A nanobody against the HigA protein of Pseudomonas

A glutamate sat on a strand of the killer suppression protein HigA, offering its carboxylate to a nanobody's hydrogen-bond donors. Nearby lay lysines, a proline-rich loop and hydrophobic side chains. The structures and binding effects that follow came from a prediction model, so they are plausible estimates and none was measured.

The target, possibly a single domain of HigA, was: MSLDISYSDKKLRNICEKESVAKRHFPLAVVRTLHRRIDDICAADDLFDLPVTLDFLSRIPPGSFSIALSEGYSALFCAVDQKMPTDVHGNVNWQMVRRIKLVEISRDA

The starting nanobody was: QVQLQESGGGLVQAGGSLRLSCAVSGITVSDANMYWYRQAPGKQRELVAIIITDGNTYYADSAKGRFTISRDNTKNTVYLQMDNLKPEDTAVYYCNAFELADEYWGQGTQVTVSS

That glutamate was the target's Glu104. Numbering ran sequentially along each chain, without an antibody scheme, and every swap was in the binder.

The first mutant was D54E/F98H. The binder's Asp54, in CDR2, had touched target Ser8 and formed a salt bridge with target Lys101, while Phe98, in CDR3, lay against target Glu104 and Ser106. This variant was predicted to bind less strongly than the start. Its placement was too uncertain to read contacts from. Since the negative charge survived, glutamate's extra length or histidine's polar ring may have mattered.

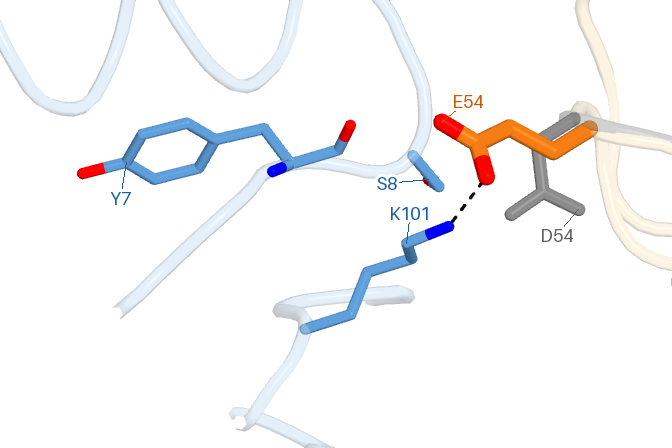
D54E beside target Tyr7, Ser8 and Lys101, with the old side chain gray, the new one orange and target residues blue. Here and below, any dashes link polar atoms that lie close in one sampled model; some don't hold up in repeat predictions, and the text doesn't count them.

Next came F98R/L100W, replacing that phenylalanine and Leu100, a CDR3 residue nestled against target Lys11, Ile15 and His25. This binder was predicted to fall far short of the best design so far. No reliable arrangement emerged, though tryptophan may have been too bulky for leucine's niche.

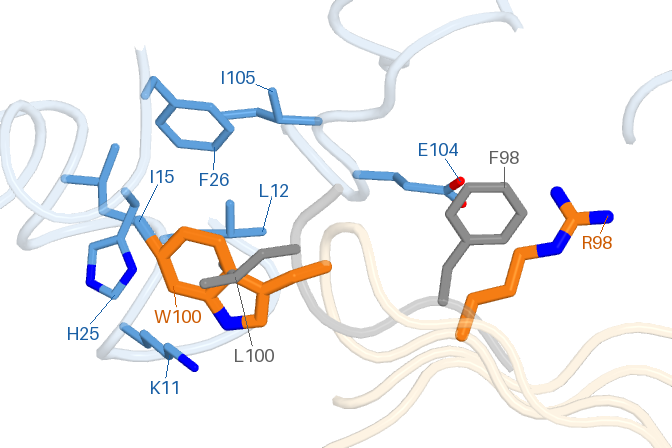
L100W and F98R near target Lys11, Ile15, His25 and Glu104.

I50V/F98P/L100Q changed the same positions along with Ile50, which rested on target Ile60 and Pro61 from CDR2. Per the model, it greatly impaired recognition, and the docking was unclear. Proline may have strained CDR3, while valine and glutamine offered less hydrophobic surface.

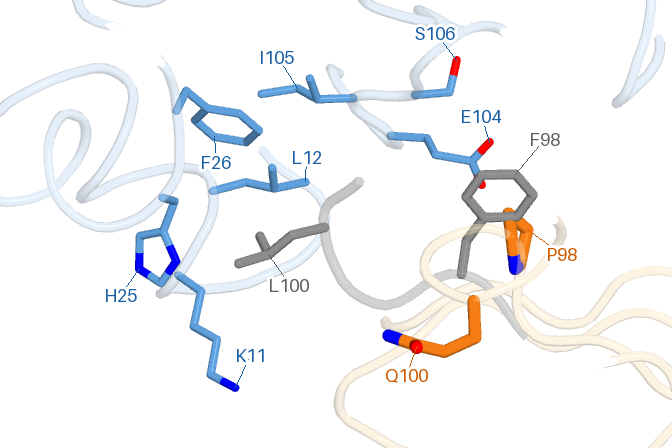
L100Q and F98P laid onto the earlier design's pose, near target Lys11, His25, Glu104 and Ser106.

In N33R/I52E/Y58L, CDR1 gave up Asn33, which hydrogen-bonded to target Glu104 and the backbone of target Val103. CDR2 gave up Ile52, against that valine, and Tyr58, against target Pro61. The modelled interface became much weaker, with no dependable geometry. Placing a charge against valine was one plausible cost.

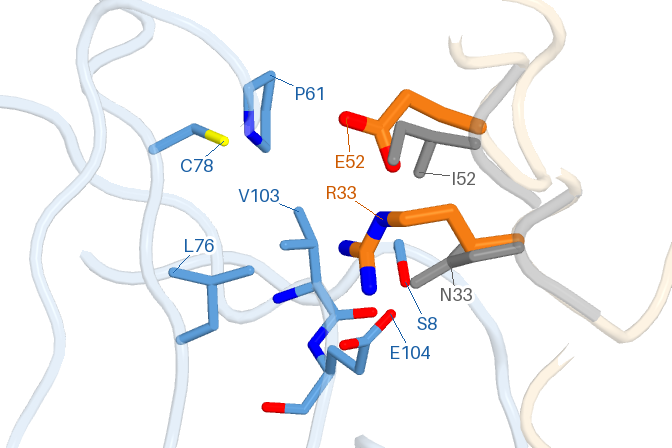
N33R and I52E laid onto the earlier design's pose, near target Pro61, Val103 and Glu104.

N56K/Y58P/L100I altered CDR2's Asn56, which only grazed target Lys101, plus Tyr58 on the target's proline and Leu100 by its helices. I'd call it a heavy predicted loser. Its contacts were unresolved, but lysine might have repelled lysine, and proline removed an aromatic face.

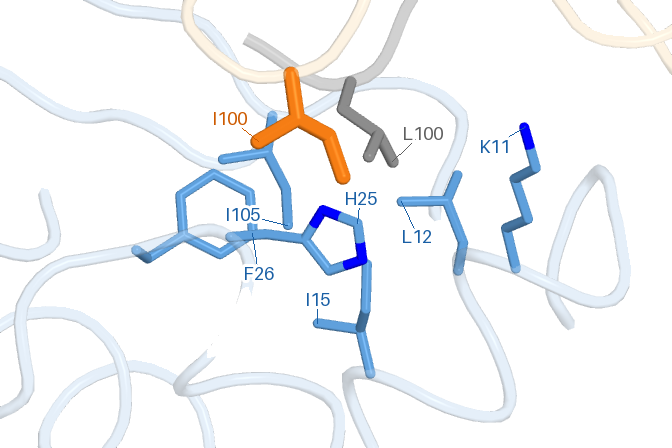
L100I laid onto the earlier design's pose, near target Lys11, Ile15 and His25.

Y35I/I50L/A101G involved CDR1's Tyr35, hydrogen-bonded to target Glu104, and Ile50 by the target's loop. It also changed CDR3's Ala101, which touched target Tyr73 and paired backbone to backbone with target Ile105. The predicted hold was far looser, and the complex ill defined. Isoleucine could not replace tyrosine's hydroxyl, and glycine may have made the backbone pairing too flexible.

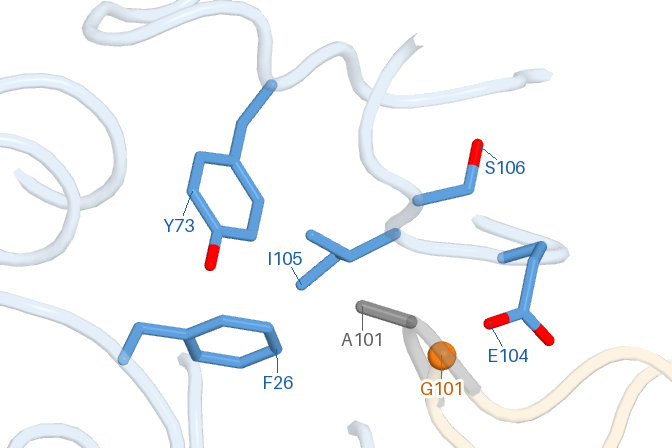
A101G near target Tyr73, Ile105 and Ser106.

I52L/E99R/D102T changed Ile52, on target Val103, and two CDR3 acids: Glu99, salt-bridged to target Lys11, and Asp102, which had no regular partner. The variant was expected to bind much less strongly. Its position was unsettled, but turning an attraction to lysine into a repulsion seemed a likely burden.

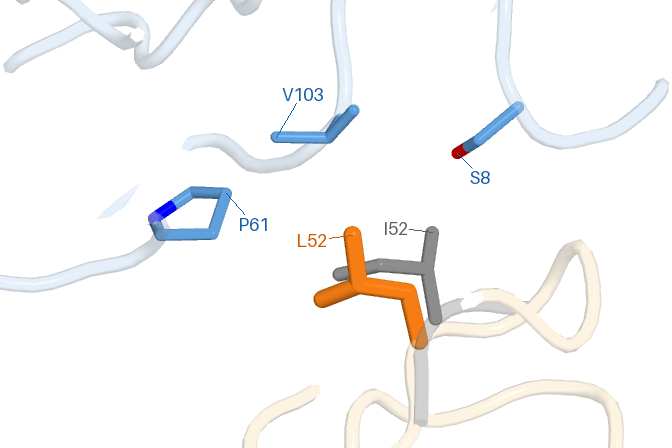
I52L near target Ser8, Pro61 and Val103.

Y35F/I52L/Y58W made conservative swaps at the residues meeting target Glu104, Val103 and Pro61, respectively. In the prediction it badly underperformed the best design so far, without a trustworthy fit. Phenylalanine lacked the hydroxyl for Glu104, although the other new shapes could also have interfered.

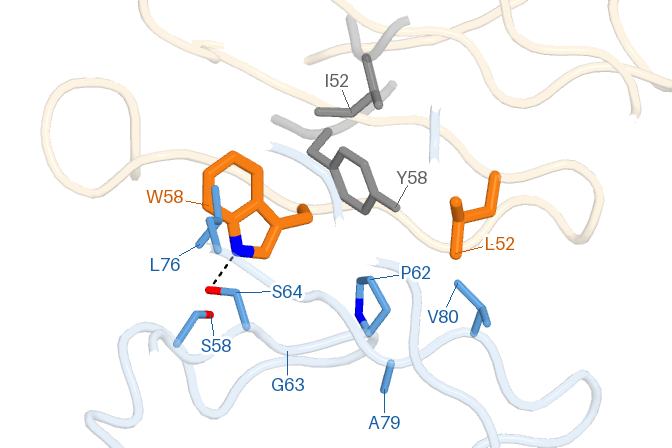
Y58W and I52L near target Pro62, Gly63, Ser64 and Leu76.

Y35N/I50M/A101M revisited the binder's contacts with target Glu104, the Ile60 loop and Tyr73. Per the model, recognition suffered severely, and no binding mode stood out. Asparagine was perhaps too short to reach the glutamate, and methionine too large for alanine's place.

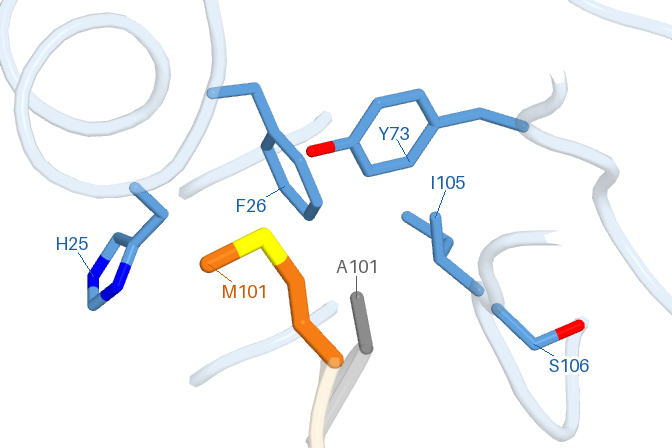
A101M near target Phe26, Tyr73 and Ile105.

Y35I/D54N/L100T replaced the tyrosine bonded to target Glu104, the aspartate paired with target Lys101 and the leucine against target Ile15. The interface was expected to become far weaker. Its structure stayed in doubt, but losing a hydroxyl, a charge and hydrophobic bulk together could explain that.

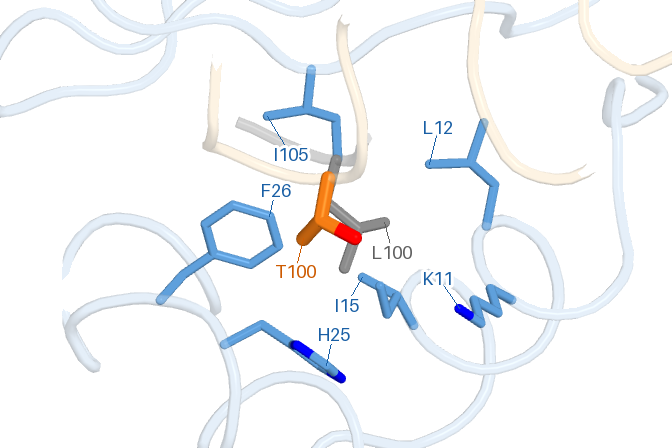
L100T laid onto the earlier design's pose, near target Lys11, Ile15 and His25.

Y58F/A101R changed the ring on target Pro61 and the alanine beside target Tyr73. I'd call this a loser by a wide predicted margin. The model could not place it securely. Arginine may have crowded the backbone pairing, though Tyr58's hydroxyl might also have mattered.

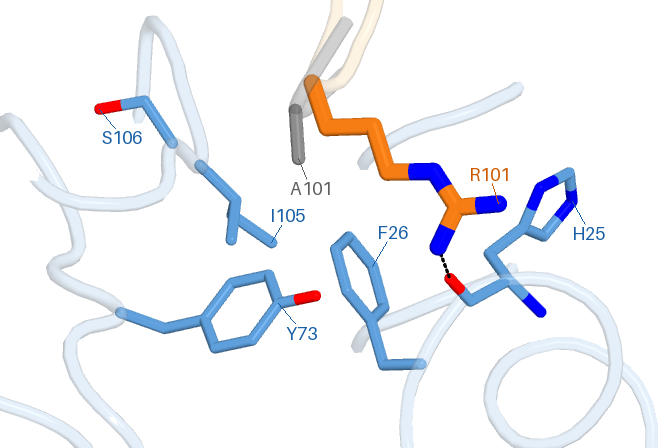
A101R near target His25, Tyr73 and Ile105.

Y35S/T53G/E99R replaced the partners of target Glu104 and Lys11, along with CDR2's Thr53, which hydrogen-bonded to target Ser8 and Asp9. The computed hold was much looser, and the orientation uncertain. Serine's hydroxyl probably fell short, glycine had none, and arginine reversed a useful charge.

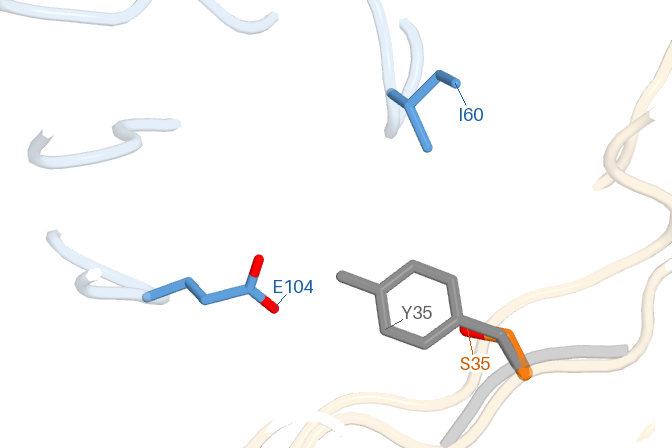
Y35S laid onto the earlier design's pose, near target Ile60 and Glu104.

F98Y/D102E added a hydroxyl to the ring lying on target Glu104 and Ser106, and lengthened the unpartnered Asp102. This variant was predicted to bind more strongly, and it became the best design so far, with both swaps carried forward. Tyr98 kept the old contacts and hydrogen-bonded to the backbone of target Arg107, while the binder's Ala101 now touched target Ser106. Glu102 found no lasting partner, so the hydroxyl was the likelier cause, though it was never tested alone.

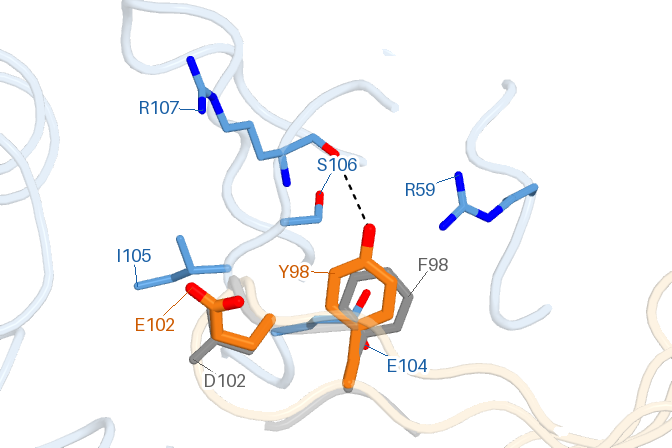
F98Y and D102E near target Glu104, Ser106 and Arg107.

On that background, Y35N/I52V shortened Tyr35, which here touched target Ile60 as well as Glu104, and Ile52, on target Val103. This binder was predicted to trail the best design so far by a long way. No firm contacts could be assigned, but both side chains may have lacked reach.

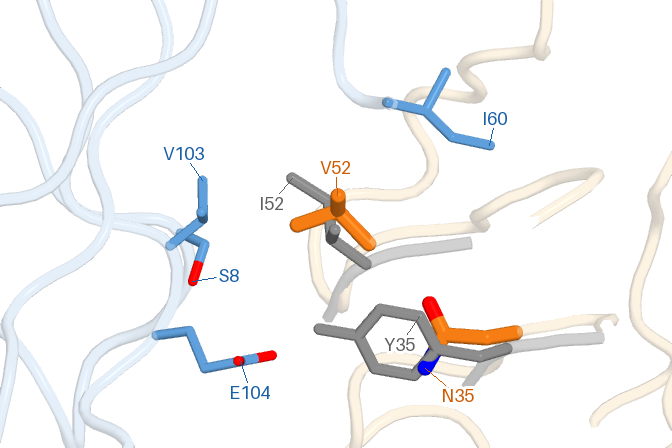
I52V and Y35N near target Ile60, Val103 and Glu104.

D54P/Y59R/Y98N replaced the aspartate paired with target Lys101, a CDR2 tyrosine that brushed target Pro62, and the tyrosine bonded to target Arg107. Per the model, it sharply impaired recognition and left the docking ambiguous. Proline removed the salt bridge and may have distorted CDR2, but the swaps could not be separated.

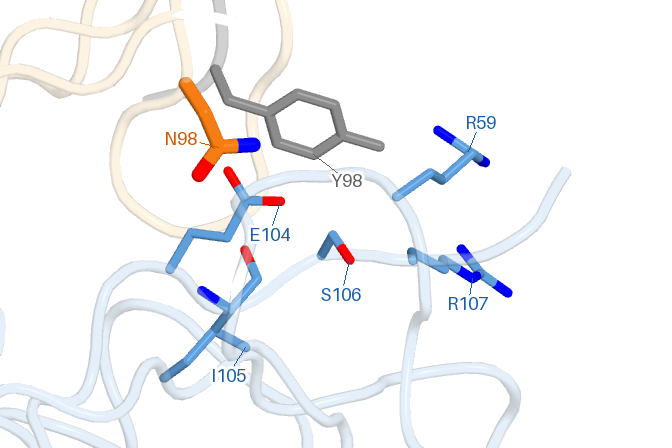
Y98N near target Glu104, Ile105, Ser106 and Arg107.

Y35M/I52W changed the tyrosine on target Ile60 and Glu104 and the isoleucine on target Val103. The predicted interface became much weaker, with no convincing structure. Methionine was a poor partner for a carboxylate, and tryptophan may have been oversized.

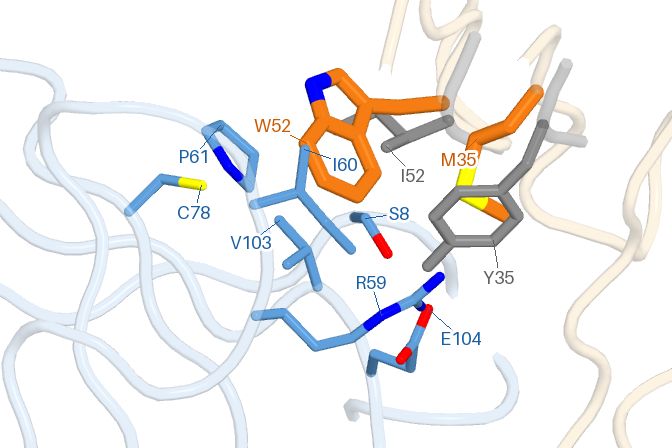
I52W and Y35M near target Ile60, Pro61, Val103 and Glu104.

I52F/Y98N/E103Q changed Ile52 on target Val103, Tyr98 along target Glu104, Ser106 and Arg107, and CDR3's Glu103, which had no consistent contact. I'd call it a predicted winner over the best design so far, and all its swaps were kept. Phe52 spanned target Pro61 and Val103. Asn98 gave up the bond to Arg107 but hydrogen-bonded to target Glu104 and the backbone of target Ile105, while Gln103 only skimmed target Arg107. Elsewhere, the binder's Asp31 gained a salt bridge to target Lys11, Ile50 left target Ile60, and Thr53 lost its bond to the backbone of target Ser8. Broader hydrophobic cover and new polar bonds plausibly outweighed the losses. Y98N had also appeared in a poorly faring mutant, so its effect could not be judged apart from its companions.

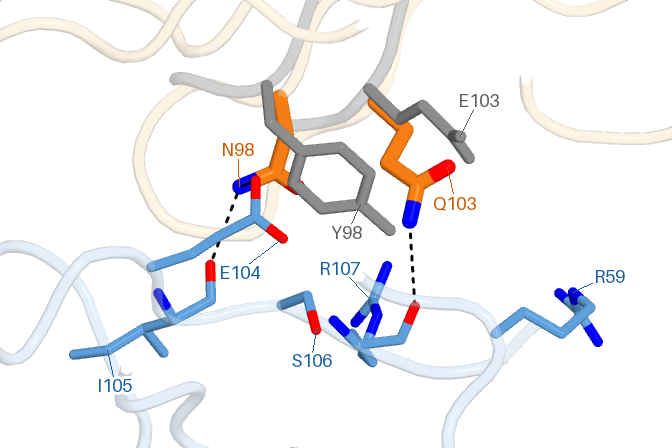
Y98N and E103Q near target Glu104, Ile105 and Arg107.

That mutant was the best overall. Carrying I52F/F98N/D102E/E103Q relative to the start, it was predicted to bind far better, through a confidently modelled interface.

Its sequence was: QVQLQESGGGLVQAGGSLRLSCAVSGITVSDANMYWYRQAPGKQRELVAIIFTDGNTYYADSAKGRFTISRDNTKNTVYLQMDNLKPEDTAVYYCNANELAEQYWGQGTQVTVSS

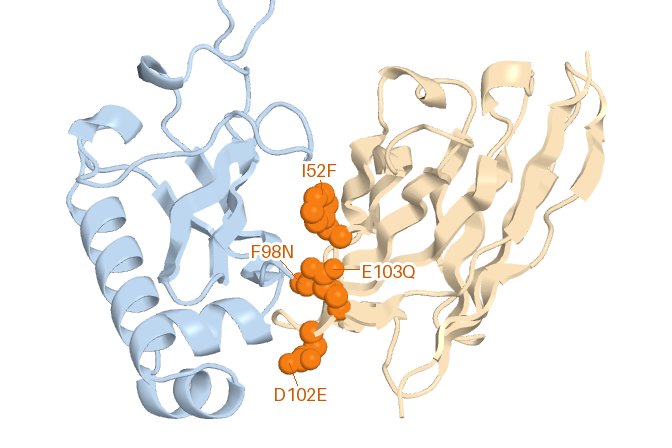
The whole final complex, with the target pale blue, the binder pale orange and side chains that differ from the start as orange spheres.

So what did this target want? The predictions favored hydrogen-bond donors around its Glu104, supplied by the binder's Asn33, Tyr35 and Asn98, with tyrosine also workable at 98. They favored acids at binder positions 31 and 99 for target Lys11 and at 54 for target Lys101, with Thr53's hydroxyl meeting target Ser8 and Asp9. Hydrophobic contact came from the binder's Phe52 and Tyr58 over target Val103, Pro61 and Pro62, and from Leu100 against target Lys11, Ile15, His25 and Phe26. A small alanine at binder position 101 suited the backbone pairing with target Ile105.

The predictions argued against replacing the binder's Tyr35, Tyr58, Leu100 or Ala101, reversing Glu99's charge, or putting proline into the contact loops. Because every mutant combined swaps, those warnings applied more firmly to the combinations than to any single residue.